Scientist: The target is a helicase, with this sequence: MHRVSRFFQPLPCSPKPIKHLYLLKCEITGLYKIGSTTGDVRVRINKLYSNSHAFQRSIKTVKVWEGCGFCEYYILQCLEKLRTPHPFYSNGHTEWFKYTSDESSLIRTVESIISSFK

The starting minibinder is: GKELERVVERLTEEELRKILDEYRRKYGVNLSFEEVKRIAKEEMLNFLYKFAPGFALTPENIIYLRRLARDFAISVLEKMVAKAQ

Folding the sequences together gives this model.
């Protein structure tokens, strides 16, 4: 005898939005971008640059730190001196930055900042 | 303007010549050089006019434009291959 189907259809949950922190690289310019999103990072990139699949191709996801999106603003403040306008986005200068050391060093720097919130 | 359009056309042509035969061979599709170039140039100019008004043609920026032109050429090639298959 099978059960009432009500017990197999739980009520919709309203999960607390969790933001993920991401580090992107534009391979055309070598510039990096810090951002956060509640969803998949690739979907976020496609939405941000929906006008140009060609430009989207140049955007590499370097790393995603799940649940660390709360750090975004503080990380941007820590990296403020490195902020560099992107040549193809004259109005997008607030989130791009230049990093001349190796990429692994940048990753470790971001991770050190994240750790400071624990 | 007119100078940006000439640079984009030249860079698009140069980058497309480097990759078109590879795409023709790899996918077995008859791809028109002139059609791919026209579409890629138009899409790239539309992108630049919308997102980079006043883009300066410095030597560094021309390097970036070349890389972008290659990405636009590849994007158009991929679309045309998918449509043909």
């Amino acid at each position: 005898m099978h059960r009432v189907s009500r017990f197999f259809q739980p009520l919709p949950c309203s999960p607390k939005p969790i933001k993920h922190l991401y580090l992107l690289k534009c391979e055309i310019t070598g510039l990096y971008k810090i951002g956060s999103t509640t969803g998949d990072v690739r979907v976020r990139i496609n939405k941000l640059y929906s006008n140009s699949h060609a430009f989207q191709r140049s955007i590499k996801t370097v790393k995603v730190w799940e649940g660390c999106g709360f750090c975004e603003y503080y990380i941007l403040q820590c990296l403020e001196k490195l902020r560099t306008p992107h040549p193809f986005y004259s109005n997008g200068h607030t989130e791009w930055f230049k990093y001349t050391s190796d990429e692994s060093s940048l990753i470790r720097t971001v991770e050190s900042i994240i750790s400071s919130f624990k | 303007g007119k100078e940006l359009e000439r640079v984009v056309e030249r860079l698009t042509e140069e980058e497309l010549r480097k990759i078109l035969d590879e795409y023709r061979r790899k996918y077995g599709v008859n791809l028109s050089f002139e059609e791919v170039k026209r579409i890629a140039k138009e899409e790239m100019l539309n992108f630049l006019y919308k997102f980079a008004p006043g883009f300066a043609l410095t030597p560094e920026n021309i390097i970036y434009l070349r890389r972008l032109a290659r990405d636009f050429a590849i994007s158009v090639l991929e679309k045309m291959v998918a449509k043909a298959q």

All structures and binding effects here are computed by a model rather than measured.

Binder Leu68 rests against target Ile28 and Phe88. In what direction, if any, would L68F move binding?

Colleague: Downward, the prediction says. The ring keeps both partners and also reaches target Ala54 and Phe55, but it may be too bulky to sit comfortably. Leucine stays.

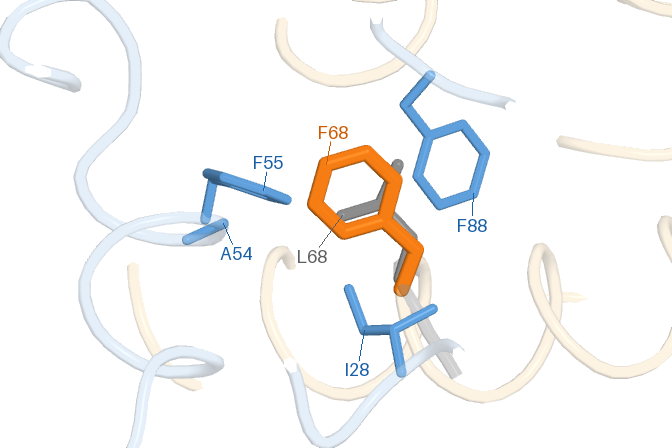
L68F beside target Ile28, Ala54, Phe55 and Phe88, with the old side chain gray, the new one orange and target residues blue. Dashes in these pictures mark polar contacts in a single prediction; the discussion ignores those that don't recur across predictions.

Scientist: The binder's own Phe55, in a loop, touches target Pro87 and Phe88. Does F55Y favour or disfavour binding?

Colleague: It disfavours predicted binding and is dropped. Tyrosine touches the same residues, while binder Phe51 loses a backbone hydrogen bond to target Ser90. The added hydroxyl may suit these nonpolar neighbours poorly.

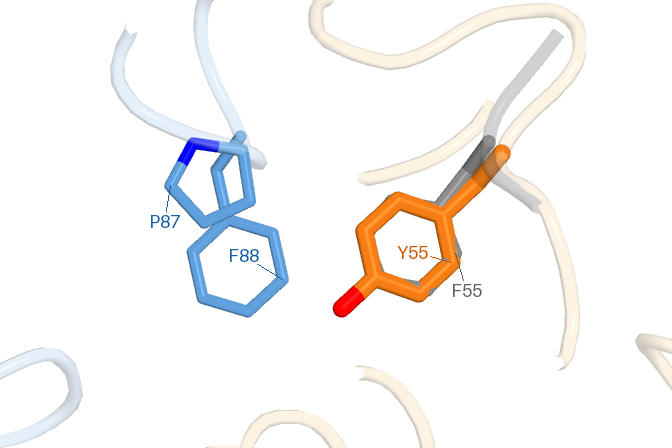
F55Y beside target Pro87 and Phe88.

Scientist: How does binding shift, if at all, with L68R, at the leucine touching target Ile28 and Phe88?

Colleague: Predicted binding shifts sharply downward, and the binder cannot be placed reliably. Burying a charge among hydrophobic side chains is probably costly. The starting design remains the baseline.

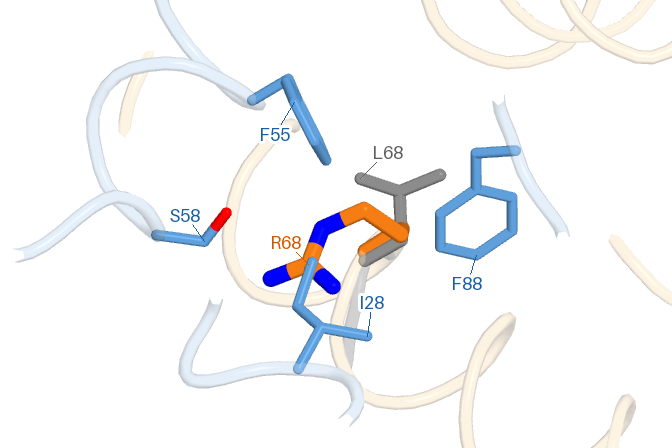
L68R overlaid on the earlier pose, with target Ile28, Phe55, Ser58 and Phe88.

Scientist: Binder Phe51, in helix 2, meets target Asn51 and Tyr89, besides that backbone bond to Ser90. Which way would F51M move binding?

Colleague: Upward in the prediction, so this becomes the baseline. Methionine keeps both packing partners without the hydrogen bond. Its flexibility may ease the fit, though the contacts don't explain the gain.

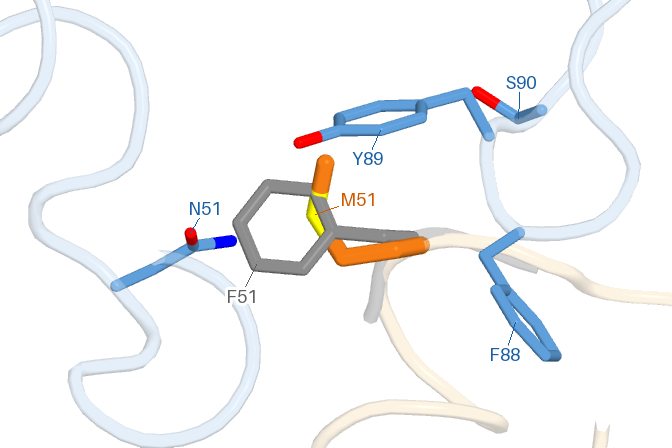
F51M beside target Asn51, Phe88, Tyr89 and Ser90.

Scientist: Does F55R, replacing the binder ring on target Pro87 and Phe88, favour or disfavour binding?

Colleague: It strongly disfavours modelled binding, so phenylalanine stays. Arginine only grazes Pro87, and binder Met51 loses target Asn51. This patch seems to want a nonpolar partner.

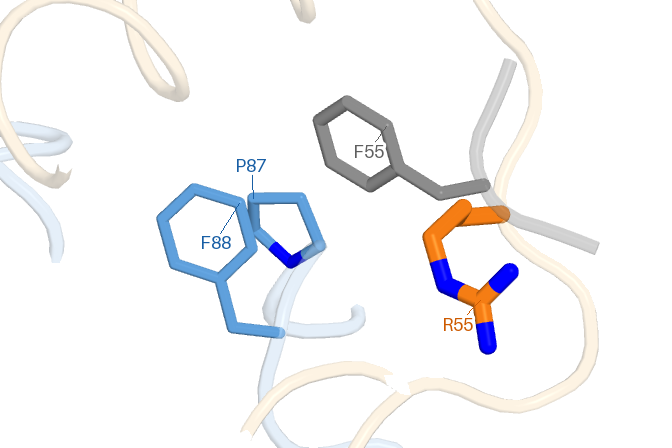
F55R beside target Pro87 and Phe88.

Scientist: Binder Phe47 touches target Ser52, Phe55 and Phe88; binder Met51 meets target Asn51 and Tyr89; binder Glu78 forms a salt bridge with target Arg57. How does binding shift with F47L/M51W/E78Y?

Colleague: It is predicted to fall steeply, so the baseline holds. No trustworthy pose emerges, and no single substitution can be blamed.

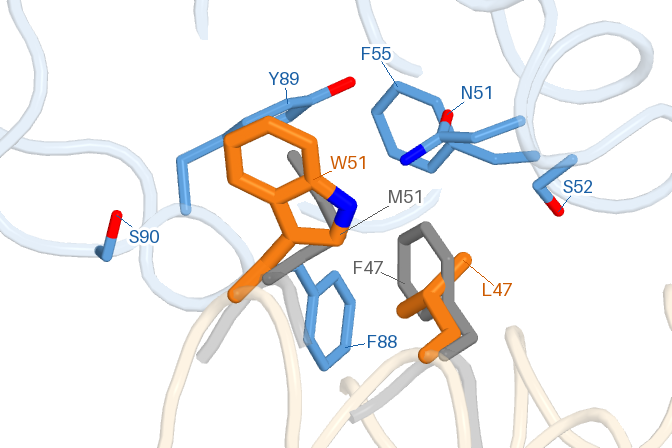
M51W and F47L overlaid on the earlier pose, with target Asn51, Ser52, Phe55, Phe88 and Tyr89.

Scientist: M51V/I74F/E78H changes Met51 and Glu78 again, plus binder Ile74, which brushes target Arg57. Where would binding move?

Colleague: Far downward, as computed, again with uncertain placement, so none is kept. Both triples remove the Glu78 salt bridge and Met51, but neither isolates those losses.

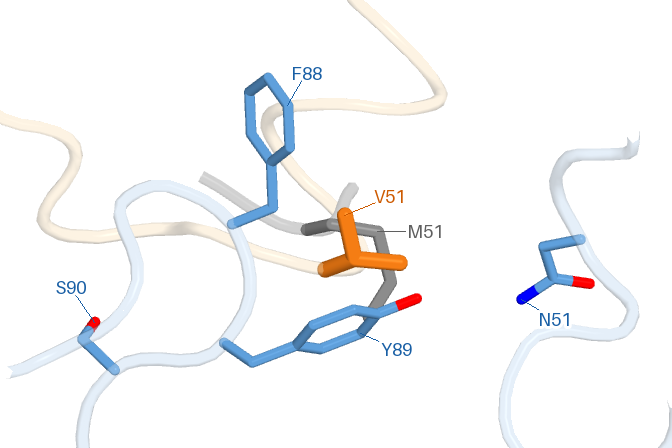
M51V beside target Asn51, Phe88, Tyr89 and Ser90.

Scientist: Binder Asp71, in helix 3, touches target Ala54. Does D71Y favour or disfavour binding?

Colleague: It strongly favours predicted binding and becomes the baseline. Tyrosine hydrogen-bonds to target Glu27 and lies against Ile28, Ala54, Arg57 and Ser58. Its ring probably covers surface that the short aspartate cannot reach, while still offering a polar tip.

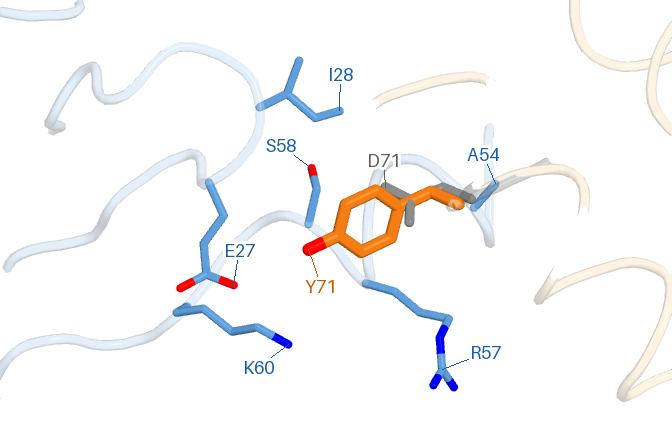
D71Y beside target Glu27, Ile28, Ala54, Arg57 and Ser58.

Scientist: In the binder, Lys50 has no steady contact, Ala52 touches target Phe88, and Leu68 meets target Ile28 and Phe88. How does binding shift with K50E/A52L/L68M?

Colleague: Sharply downward in the model, so the variant is dropped. Glu50 skims target Asn51, Leu52 meets target Pro87 and Phe88, and Met68 keeps leucine's partners. Elsewhere, contacts form with target Glu27 and His53, but binder Met51, Phe55 and Leu65 lose target Asn51, Pro87 and Phe88, respectively. Together the substitutions may unsettle the packing.

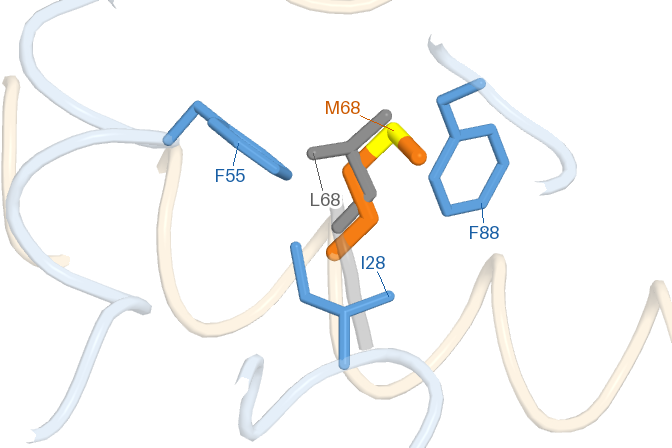
L68M beside target Ile28, Phe55 and Phe88.

Scientist: Binder Leu48 touches target Phe88, Met51 meets target Asn51 and Tyr89, and Phe72 rests on target Ala54. Does L48I/M51Y/F72Q favour or disfavour binding?

Colleague: Neither, by prediction, so the baseline stands. Ile48 scarcely reaches Phe88, while Tyr51 and Gln72 keep the earlier partners. The backbone bond to target Ser90 returns, and binder Ser75 hydrogen-bonds to target His53. Gains and losses may cancel.

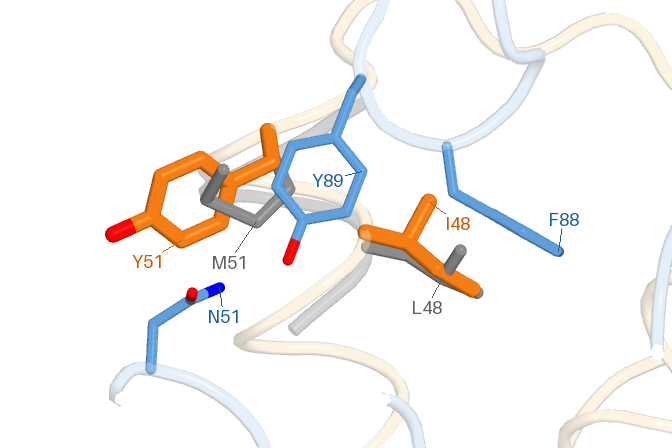
M51Y and L48I beside target Asn51, Phe88 and Tyr89.

Scientist: Binder Phe47 now touches target Ser52, Phe55, Phe88 and Tyr89; binder Tyr64 covers target Ile28, Thr29, Pro87 and Phe88; binder Glu78 pairs with target Arg57. In what direction would F47M/Y64N/E78W move binding?

Colleague: Far downward, as modelled, so none carries forward. Met47 loses Phe88, Asn64 retains only Phe88, and Trp78 just grazes Arg57. Lost aromatic packing and the missing salt bridge could both contribute.

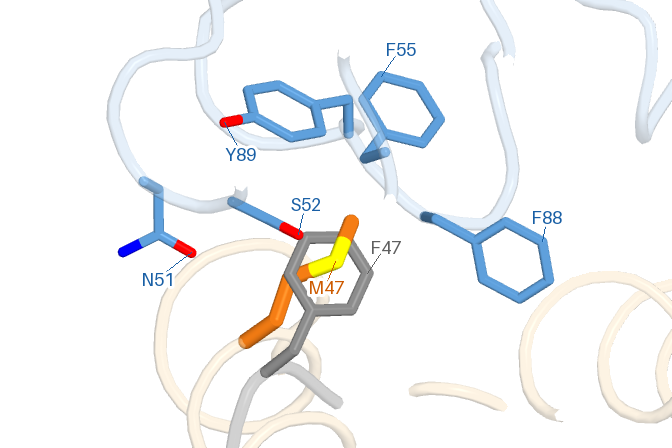
F47M beside target Ser52, Phe55, Phe88 and Tyr89.

Scientist: In the binder, Ala52 touches target Phe88, Pro53 has no steady partner, and Ser75 meets target Ala54. How does binding shift with A52L/P53Q/S75L?

Colleague: Predicted binding hardly shifts, and the baseline stays. Leu52 keeps Phe88, Gln53 remains unengaged, and Leu75 adds target His53. Binder Phe55 loses target Pro87, perhaps offsetting that addition.

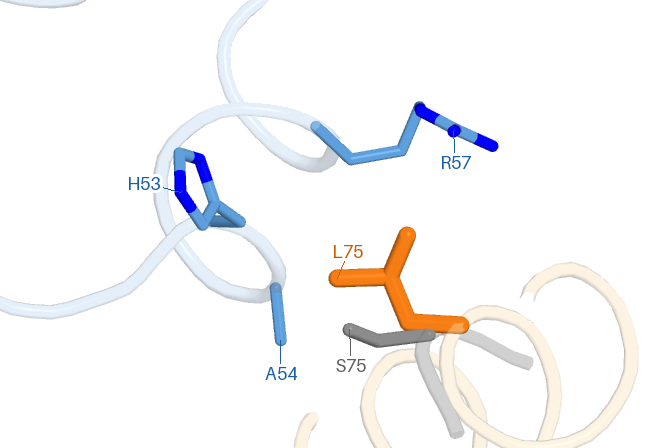
S75L beside target His53, Ala54 and Arg57.

Scientist: Binder Asn61, in helix 3, brushes target Pro87. Does N61V favour or disfavour binding?

Colleague: It is expected to do neither and isn't kept. Valine meets target Phe88, and binder Pro53 gains target Pro87, Phe88 and Ser90. However, binder Phe47 loses Phe88 and binder Phe55 loses Pro87, suggesting an even trade.

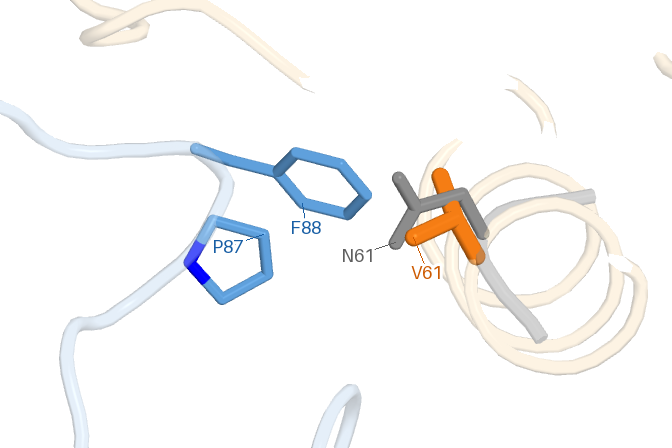
N61V beside target Pro87 and Phe88.

Scientist: Which way, if any, would S75F move binding, replacing the serine against target Ala54?

Colleague: It stays about level in the prediction, so serine remains. The ring adds target His53, while binder Tyr71 loses Ala54. Hydrophobic bulk here seems to buy little.

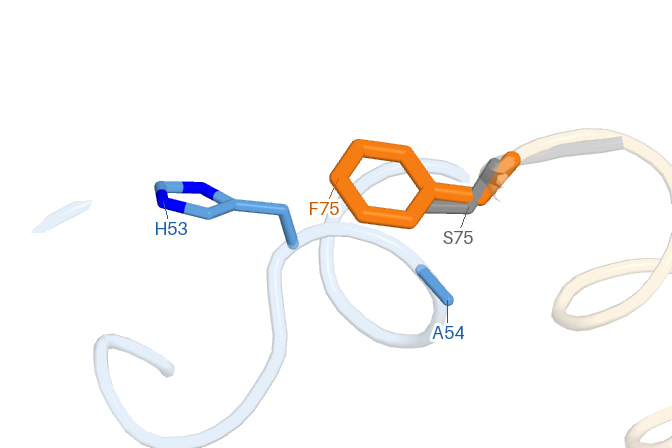
S75F beside target His53 and Ala54.

Scientist: Binder Ile19, in helix 1, has no steady target contact. How does binding shift with I19L?

Colleague: Computed binding is essentially unchanged, and the baseline holds. Although binder Tyr71 loses target Ala54, the leucine stays away from the interface, which probably explains the result.

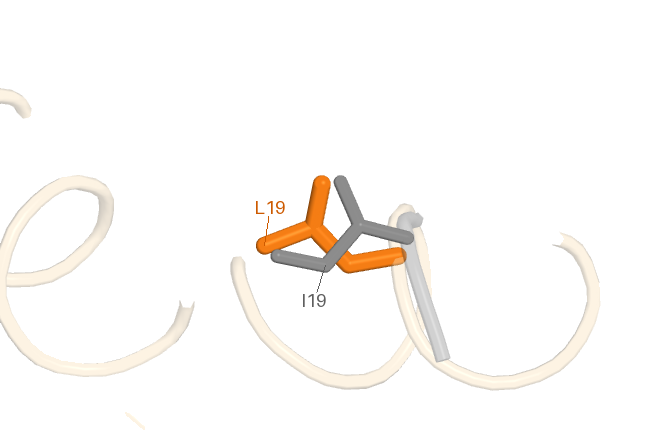
I19L, with no target residue close enough to draw.

Scientist: I19L/N30D/S75D combines that substitution with changes at binder Asn30, a loop residue without steady contact, and Ser75, against target Ala54. Does it favour or disfavour binding?

Colleague: It favours predicted binding and becomes the baseline. Asp75 touches target His53 and Ala54, hydrogen-bonds to His53 and forms a salt bridge with target Arg57, which binder Glu78 now lies against. Binder Phe55, Leu65 and Tyr71 lose target Pro87, Phe88 and Ala54, respectively, and Leu19 and Asp30 make no steady contact. The new charge pairing plausibly helps, but S75D is never isolated, so the gain belongs to the combination.

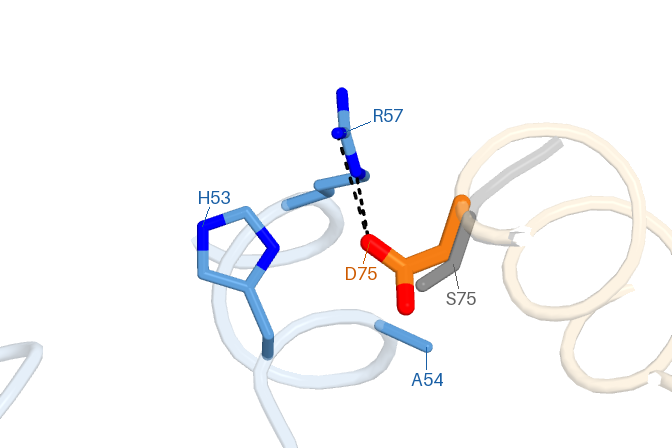
S75D beside target His53, Ala54 and Arg57.

Scientist: Which design comes out best overall?

Colleague: The one carrying I19L/N30D/F51M/D71Y/S75D, which has a confidently modelled interface and far better predicted binding than the start. Its sequence is: GKELERVVERLTEEELRKLLDEYRRKYGVDLSFEEVKRIAKEEMLNFLYKMAPGFALTPENIIYLRRLARYFAIDVLEKMVAKAQ

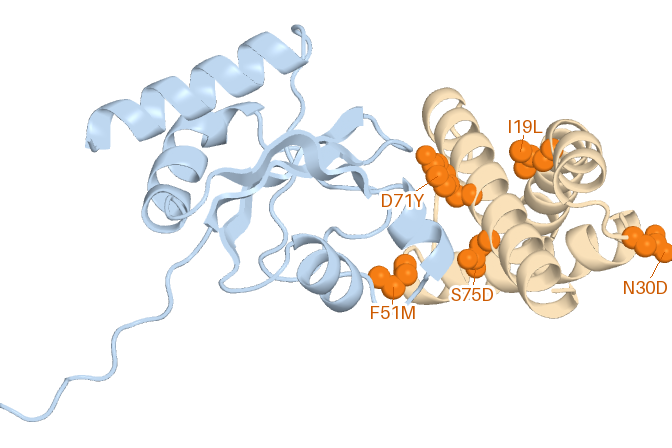
The final complex, with the target pale blue, the binder pale orange and side chains that differ from the start as orange spheres.

Scientist: What does this target want from a binder?

Colleague: The predictions favour nonpolar and aromatic cover over target Ile28, Pro87, Phe88 and Tyr89, supplied by binder Phe47, Leu48, Met51, Phe55, Tyr64 and Leu68. Methionine outperforms phenylalanine at binder position 51, and binder Arg67 contributes a hydrogen bond to the backbone of Ile28.

Along the target helix bearing His53 and Arg57, they favour tyrosine at binder position 71, the clearest single gain, and probably aspartate at 75, where hydrophobic bulk adds little.

They argue against arginine at binder positions 55 and 68, tyrosine at 55 and phenylalanine at 68. Replacing binder Phe47, Tyr64 or Glu78 also looks risky, though that evidence comes only from combined substitutions.